A phenylalanine on one helix of the target, a HEAT repeat domain-containing protein from Streptomycetaceae, lay at the centre of the site occupied by a 66-residue minibinder. Variants of this binder were compared in turn with the best design up to that point, termed the template. All structures, and all gains, losses and neutral effects described here, were computational estimates rather than measurements.

Target sequence: MLSRVAWASDENARAAIDELADRVCALGFVVSEATSSVVPFLLELAEIPDGQCKLEIIELITAIYAARQWNDAAAAAAPQYRSNFEDKVSWELNSKAAVLAGAEVIESLAHHIDPQVAGAARHLLDMLGQGDS

Starting binder sequence: SGAQEALIARVRKHMAVFKEVLRKDGKDKKAEEAQEDLEEIIADYRKNGSKGLTEIIYSLPAKALN

Backbone model:
């Protein structure tokens, strides 16, 4: 089990997550078309017992679930331009659905031995219970 | 081992969905490369445990979307 030292400094893992976040949740609140297909990978990562950066992964999933930029842009657009945002609004809907589909994984993380991980997972579970539409 | 095989099956299913997004974006070669990389890393995971699979999950979507 050498790989944690060779690959797994917290700095290297955190940088990889930051790079992924730039692609799937730009600026912390803008999702893309690929975001919903990446969420299941994040959930598998978070579930690995000795996996790294669980807190950062949960925080990214939380940001993905909370993203509203495309819905807000559609709501602010003049009526004749609102249809231009339909695809982007669907990316947000699909991303939220992908996070909700992982609720059992997130619930298991709420019992994690690390209280920061458990607390972040509990916070996300609370968000899922409030925004179930 | 049964738990490992269940995880492998789920990750393959996730990869299939992700590859379809890449193909719709015209990135067919990236989709094939991601699949090949996944199979190599699954072989490593079976030998070395969770560390190899962790690297798959970070590396493959990030590289393919780059």
């Amino acid at each position: 089990m050498l790989s944690r030292v060779a690959w797994a400094s917290d700095e290297n893992a955190r940088a990889a997550i930051d790079e992924l976040a730039d692609r799937v949740c730009a600026l912390g609140f803008v999702v893309s078309e690929a975001t919903s297909s990446v969420v299941p990978f994040l959930l598998e990562l978070a579930e690995i017992p000795d996996g790294q950066c669980k807190l950062e992964i949960i925080e990214l999933i939380t940001a993905i679930y909370a993203a509203r930029q495309w819905n807000d842009a559609a709501a602010a657009a003049a009526p004749q331009y609102r249809s231009n945002f339909e695809d982007k609004v669907s990316w947000e809907l699909n991303s939220k659905a992908a996070v909700l589909a992982g609720a059992e994984v997130i619930e298991s993380l709420a019992h994690h031995i690390d209280p920061q991980v458990a607390g972040a997972a509990r916070h996300l579970l609370d968000m899922l219970g409030q925004g179930d539409s | 081992s049964g738990a490992q095989e269940a995880l492998i099956a789920r990750v393959r299913k996730h990869m299939a969905v992700f590859k379809e997004v890449l193909r719709k974006d015209g990135k067919d070669k990236k989709a094939e490369e991601a699949q090949e990389d996944l199979e190599e890393i699954i072989a490593d995971y079976r030998k070395n445990g969770s560390k190899g699979l962790t690297e798959i999950i970070y590396s493959l979507p990030a590289k393919a979307l780059n």

In the starting model, target Phe41 was surrounded by His14, Met15 and Phe18 from binder helix 1 and by Ile57 and Pro61 from binder helix 3. Beside it, target Glu44 formed a salt bridge with binder Arg10 and a hydrogen bond with binder His14. Helix 3 also reached a second helical stretch of the target, from Ala13 to Arg23.

For the Phe18Leu candidate, predicted affinity for the target fell relative to the starting design. The ring of binder Phe18 had rested against target Ser37, Val38 and Phe41, whereas the leucine variant could not be placed reliably. Leucine, although hydrophobic, may have covered this patch less well than a broad aromatic ring. The starting design remained the template.

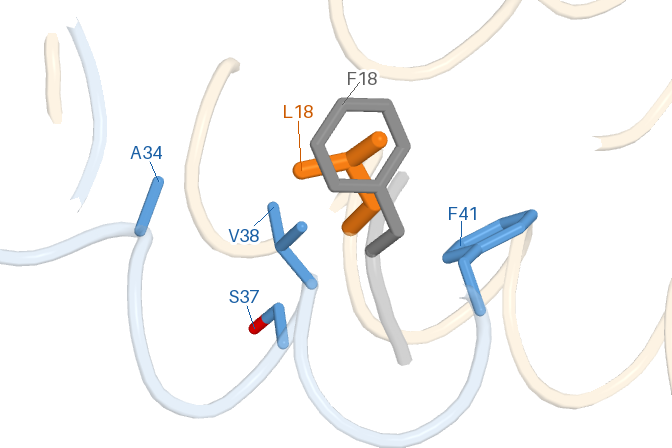
Phe18Leu, with the old side chain in gray, the new one in orange, and target Ala34, Ser37, Val38 and Phe41 in blue. Here and below, any dashes link polar atoms that lie close in one sampled model; the text counts only contacts that most of the models share.

When Tyr58Val was assessed, the binder was predicted to outperform the template by a wide margin. The tyrosine, on helix 3, had contacted target Ala13, Ala16, Ile17 and Leu45 and hydrogen-bonded to the backbone of target Gln52. Valine sat against target Ala16, Ile17 and Leu20 in a shifted pose, in which binder Thr54 took over the Gln52 hydrogen bond and binder Glu55 met target Asn12 and Ala13. Binder Ile57 and Pro61 lost contact with target Glu44 and Phe41, respectively. A compact side chain probably let helix 3 settle better against this nonpolar surface, and the mutation was carried forward.

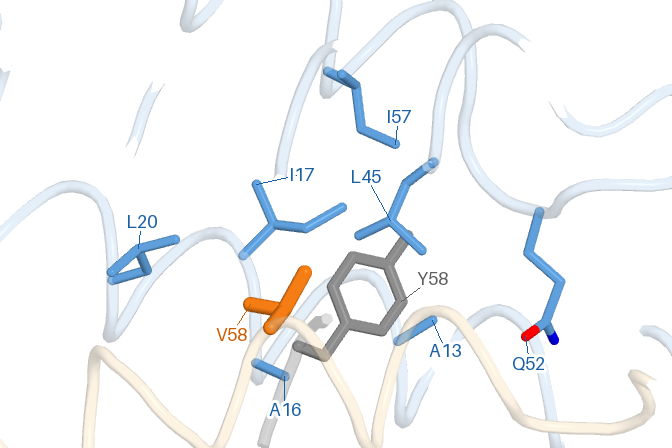
Tyr58Val beside target Ala13, Ala16, Ile17, Leu20, Leu45 and Gln52.

With Glu55Ile, the binder was expected to grip the target far less well. Glutamate at this helix 3 position had touched target Asn12 and Ala13, but isoleucine retained only Ala13. The pose moved, and binder Thr54 lost its hydrogen bond to the target Gln52 backbone, suggesting that the glutamate helped keep the helix in register.

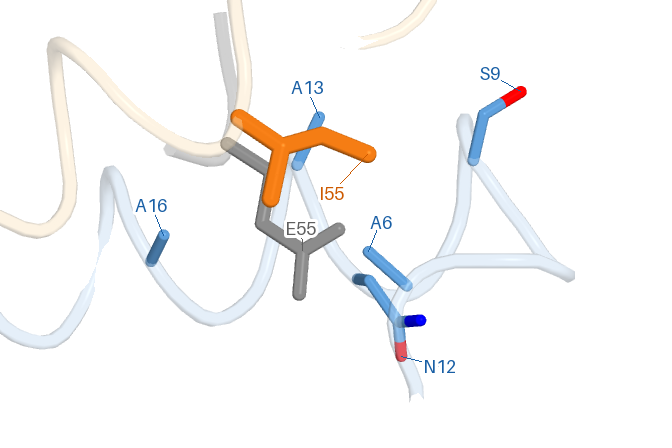
Glu55Ile with target Ser9, Asn12, Ala13 and Ala16.

For Val21Leu, computed affinity dropped sharply below that of the template. The valine, on helix 1, had lain against target loop residues Glu33 and Ala34, and no dependable binding mode emerged with leucine. The longer side chain may have crowded the loop, although there were no new contacts from which to confirm this.

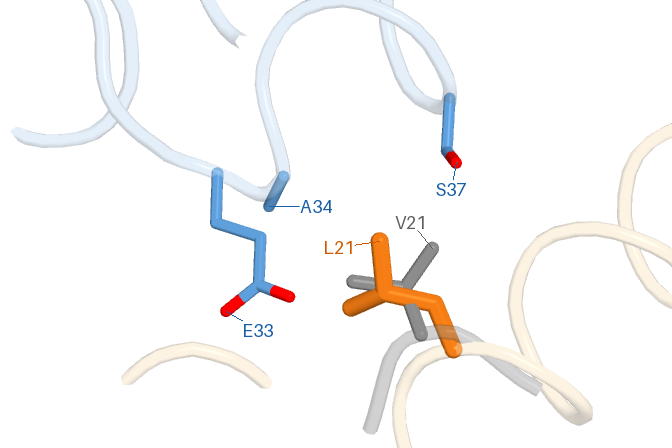
Val21Leu near target Glu33, Ala34 and Ser37.

On assessment of His14Ile, the modelled binder greatly underperformed the template. The histidine had contacted target Pro40, Phe41 and Glu44 while hydrogen-bonding to that glutamate; the position of the mutant on the target was uncertain. Isoleucine offered neither a flat ring nor a polar group, a likely drawback where a nonpolar patch bordered a carboxylate.

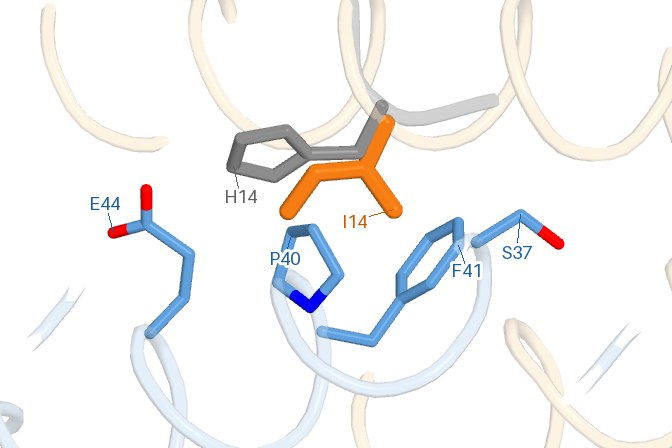
His14Ile overlaid on the template's pose, with target Ser37, Pro40, Phe41 and Glu44.

With Val11Leu, the binder was predicted to hold the target more tightly. Both side chains, projecting from helix 1, touched target Phe41, so the contacts alone did not explain the gain. Leucine may have fitted the ring more closely, or its greater helix propensity may have steadied the binder. The mutation joined Tyr58Val in the template.

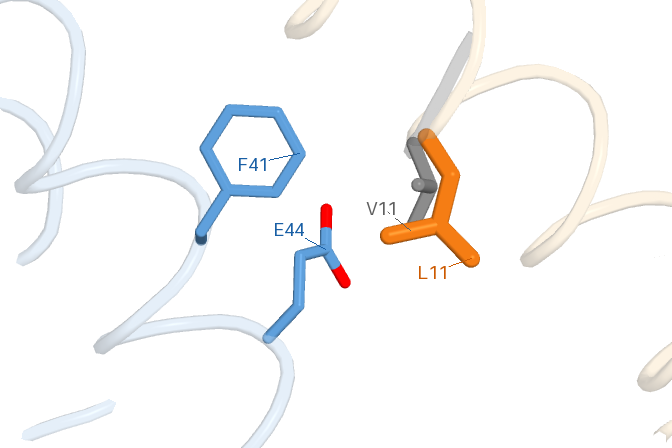
Val11Leu alongside target Phe41 and Glu44.

For the Arg10Met candidate, predicted affinity fell steeply from that of the updated template. The arginine, on helix 1, had lain along target Glu44 and formed a salt bridge with it, and no convincing complex was obtained with methionine. Because methionine is also long and flexible, loss of the positive charge was the most plausible cause.

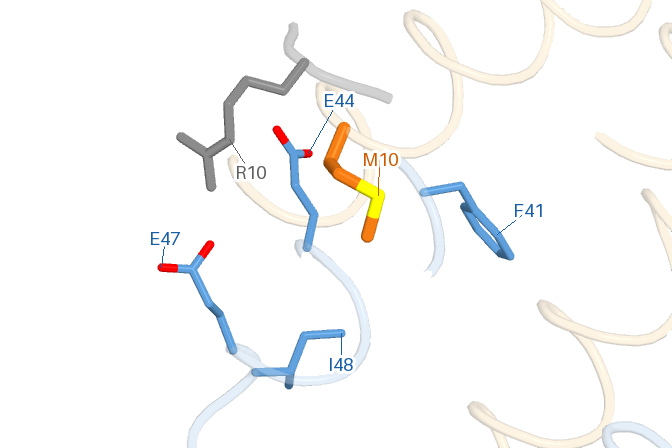
Arg10Met with target Phe41, Glu44, Glu47 and Ile48.

Met15Arg was evaluated, and the binder was computed to perform far below the template. Binder Met15 had formed part of the hydrophobic cover over target Phe41, while the arginine variant had no well-defined placement. Bringing a charged guanidinium group into this nonpolar cluster probably carried a substantial desolvation cost.

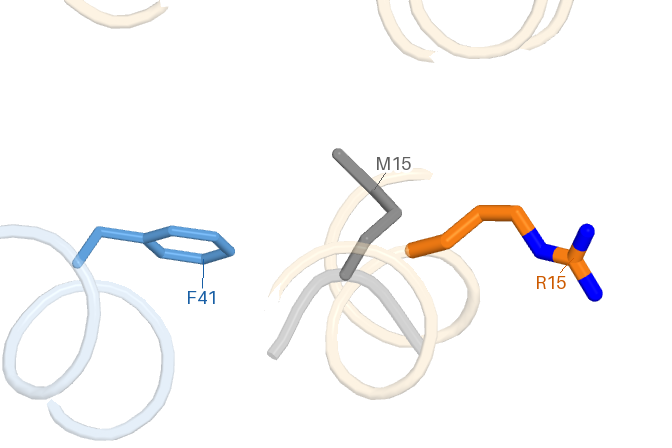
Met15Arg next to target Phe41.

With Val58Phe, the modelled grip on the target weakened. Phenylalanine kept the valine's contacts with target Ala16, Ile17 and Leu20 and extended to target Leu42, Leu45 and Ile57. Elsewhere, binder Leu11 reached target Glu44, and binder Thr54 parted from target Leu45. Wider contact thus brought no advantage. Together with the original tyrosine, this result suggested that an aromatic ring was too bulky for the best seating of helix 3, and valine was retained.

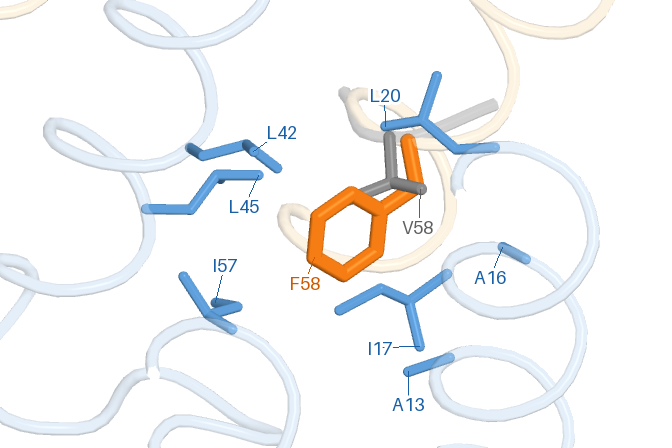
Val58Phe among target Ala16, Ile17, Leu20, Leu42, Leu45 and Ile57.

For Phe18Tyr, expected affinity was much lower than for the template. Tyrosine met target Ser37, Val38 and Phe41 just as phenylalanine had, and binder Leu11 gained a contact with target Glu44, so the contacts gave no clear reason for the decline. One possibility was that the added hydroxyl became partly buried without a hydrogen-bonding partner.

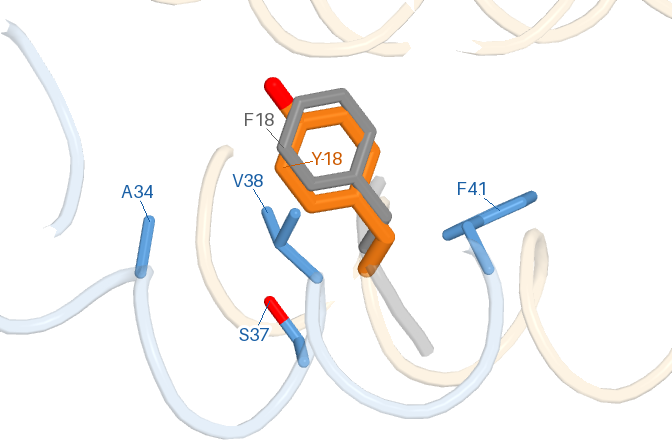
Phe18Tyr beside target Ala34, Ser37, Val38 and Phe41.

When His14Tyr was assessed, the binder was predicted to fall far short of the template. Tyrosine preserved the contacts with target Pro40, Phe41 and Glu44, including the hydrogen bond. Binder Val58 gained target Leu45, but binder Ile57 lost target Phe41. A ring and a hydrogen bond were evidently insufficient, perhaps because the larger phenol disturbed the packing around Phe41.

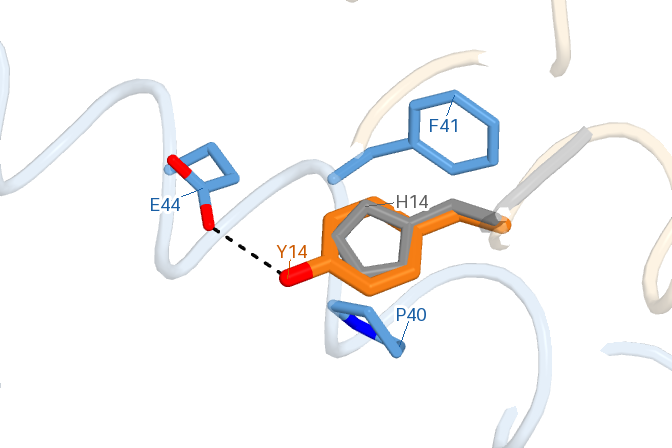
His14Tyr with target Pro40, Phe41 and Glu44.

With His14Arg, the computed hold on the target was much weaker. Arginine still touched target Pro40 and Phe41 and replaced the hydrogen bond to Glu44 with a salt bridge, but it no longer packed against that glutamate, and binder Ile57 again separated from target Phe41. Complementary charge apparently could not substitute for the compact shape of histidine.

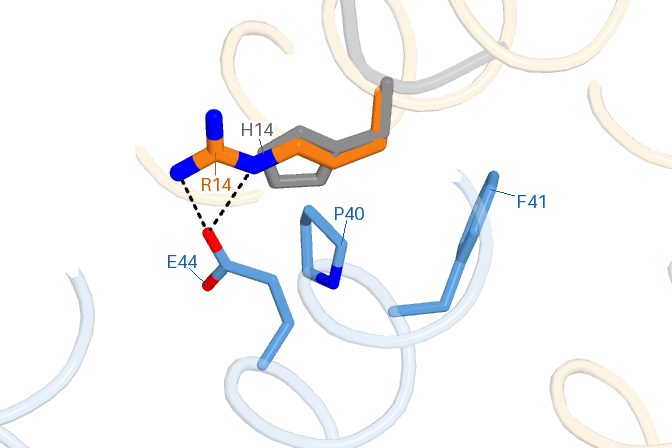
His14Arg facing target Pro40, Phe41 and Glu44.

For the Glu55His candidate, modelled affinity declined relative to the template. Histidine maintained the contacts with target Asn12 and Ala13, and binder Val58 additionally reached target Leu45, leaving the decrease without an obvious structural cause. The penalty was milder than that of isoleucine on an earlier template, consistent with a preference for a flexible, polar, helix-favoring residue here.

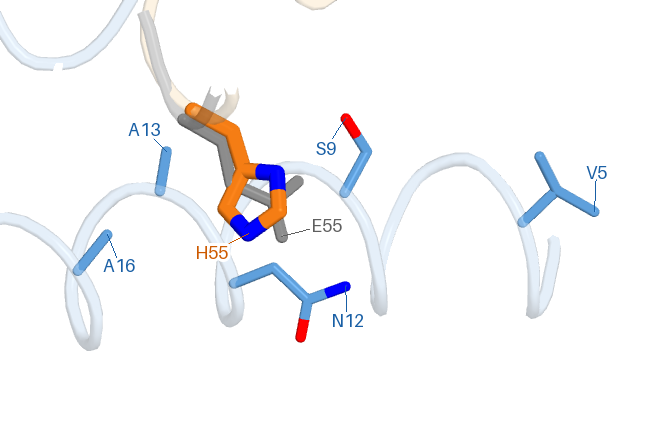
Glu55His near target Ser9, Asn12, Ala13 and Ala16.

Phe18Leu was reassessed, now alongside Leu11 and Val58, and the binder again underperformed the template in the prediction. This time leucine could be located, touching target Ser37 and Phe41 but missing Val38, which phenylalanine had reached. Binder Val17 and Val58 picked up target Ser37 and Leu45, respectively, while binder Ile57 lost target Phe41. These changes supported the inference that leucine underfilled the patch.

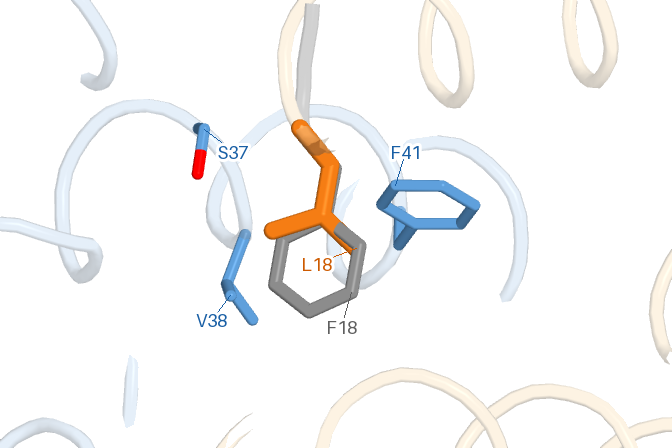
Phe18Leu with target Ser37, Val38 and Phe41.

With Phe18Gly, the binder was expected to grip far more weakly, and its orientation on the target was unresolved. Glycine removed the entire side chain that had spanned target Ser37, Val38 and Phe41. Its backbone flexibility may also have loosened helix 1, compounding the loss of hydrophobic surface.

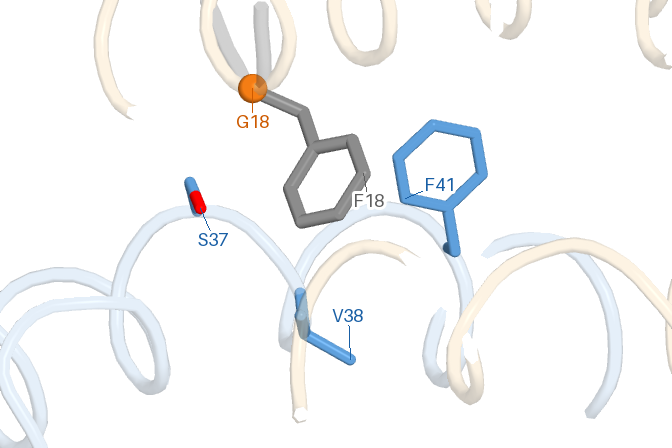
Phe18Gly superimposed on the template's pose, with target Ser37, Val38 and Phe41.

For Phe18Lys, predicted affinity lay far below that of the template, and no trustworthy arrangement of the complex was found. The slender lysine chain was probably a poor replacement for a ring against target Val38 and Phe41, and its charge would have been costly to bury. Phenylalanine stayed in the template.

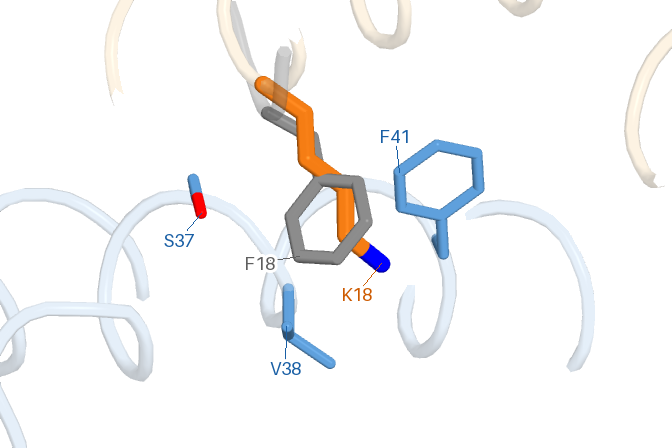
Phe18Lys placed in the template's pose, beside target Ser37, Val38 and Phe41.

On evaluation of Ile56Gly, the binder was computed to outperform the template greatly. Neither residue at this helix 3 position made a persistent contact with the target, but on helix 1, binder Leu7 gained target Ile48 and binder Leu11 gained target Glu44. Removing the side chain may have allowed the binder's helices to adjust against one another. This indirect explanation remained tentative, particularly as glycine usually destabilizes helices. The mutation was incorporated into the template.

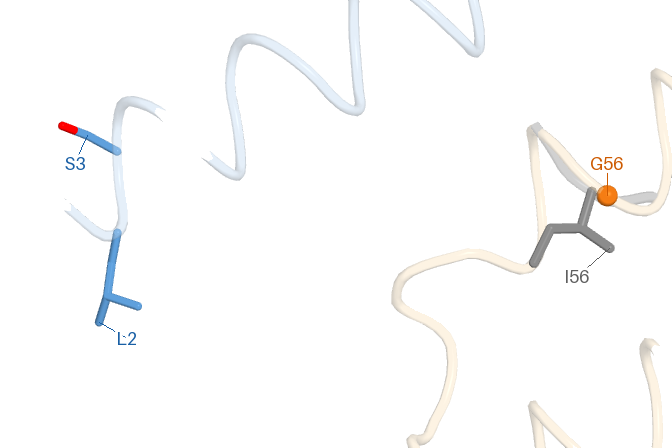
Ile56Gly shown with target Leu2 and Ser3.

With Met15Ile, the binder was predicted to grip the target about as well as the template did. Isoleucine, like methionine, rested on target Phe41. Binder Leu11 and Phe18 lost their respective contacts with target Glu44 and Phe41, while binder Asp25 no longer lay close to the similarly charged target Glu33. These effects may have offset one another, and methionine was kept.

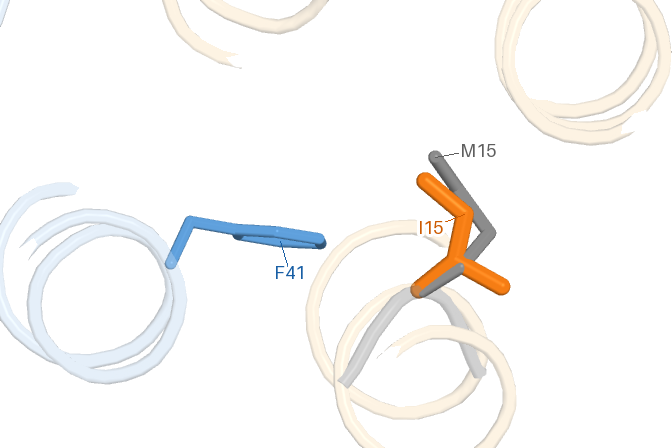
Met15Ile adjacent to target Phe41.

The best design overall combined Val11Leu, Ile56Gly and Tyr58Val. It was predicted to bind far better than the starting design, and its interface was modelled with confidence.

Final binder sequence: SGAQEALIARLRKHMAVFKEVLRKDGKDKKAEEAQEDLEEIIADYRKNGSKGLTEGIVSLPAKALN

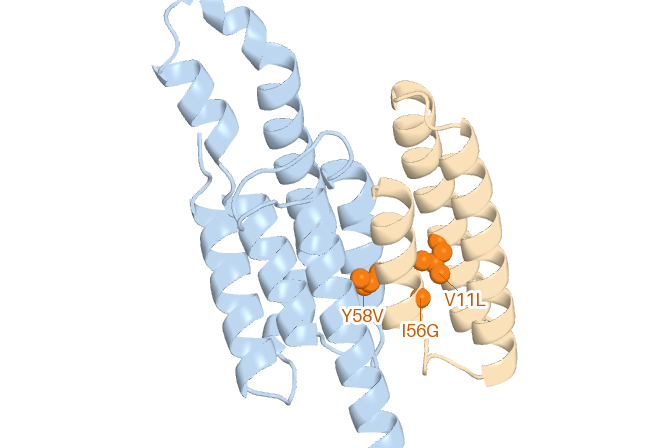
The whole final complex, with the target in pale blue, the binder in pale orange, and side chains that differ from the start as orange spheres.

Taken together, the predictions favored a close-fitting hydrophobic enclosure of target Phe41, with polar partners for the neighboring Glu44. On binder helix 1, this meant leucine over valine at position 11, a nonpolar methionine or isoleucine at 15, and phenylalanine at 18, where smaller, hydroxylated and charged replacements all fared worse. Target Glu44 was best served by the positive charge of binder Arg10 and the small hydrogen-bonding ring of binder His14, which isoleucine, tyrosine and arginine could not match. Against the target loop at Glu33 and Ala34, binder position 21 favored valine over the longer leucine.

On helix 3, the models preferred a compact valine at position 58 against target Ala16, Ile17 and Leu20, and glutamate at 55 beside target Asn12 and Ala13, in a pose that let binder Thr54 hydrogen-bond to the target Gln52 backbone. Glycine was preferred to isoleucine at 56, apparently for indirect reasons. The features to avoid, according to these predictions, were charged side chains against target Phe41, an uncharged residue at binder position 10, and extra bulk at binder positions 14, 21 and 58, even where a larger residue preserved or extended the contacts.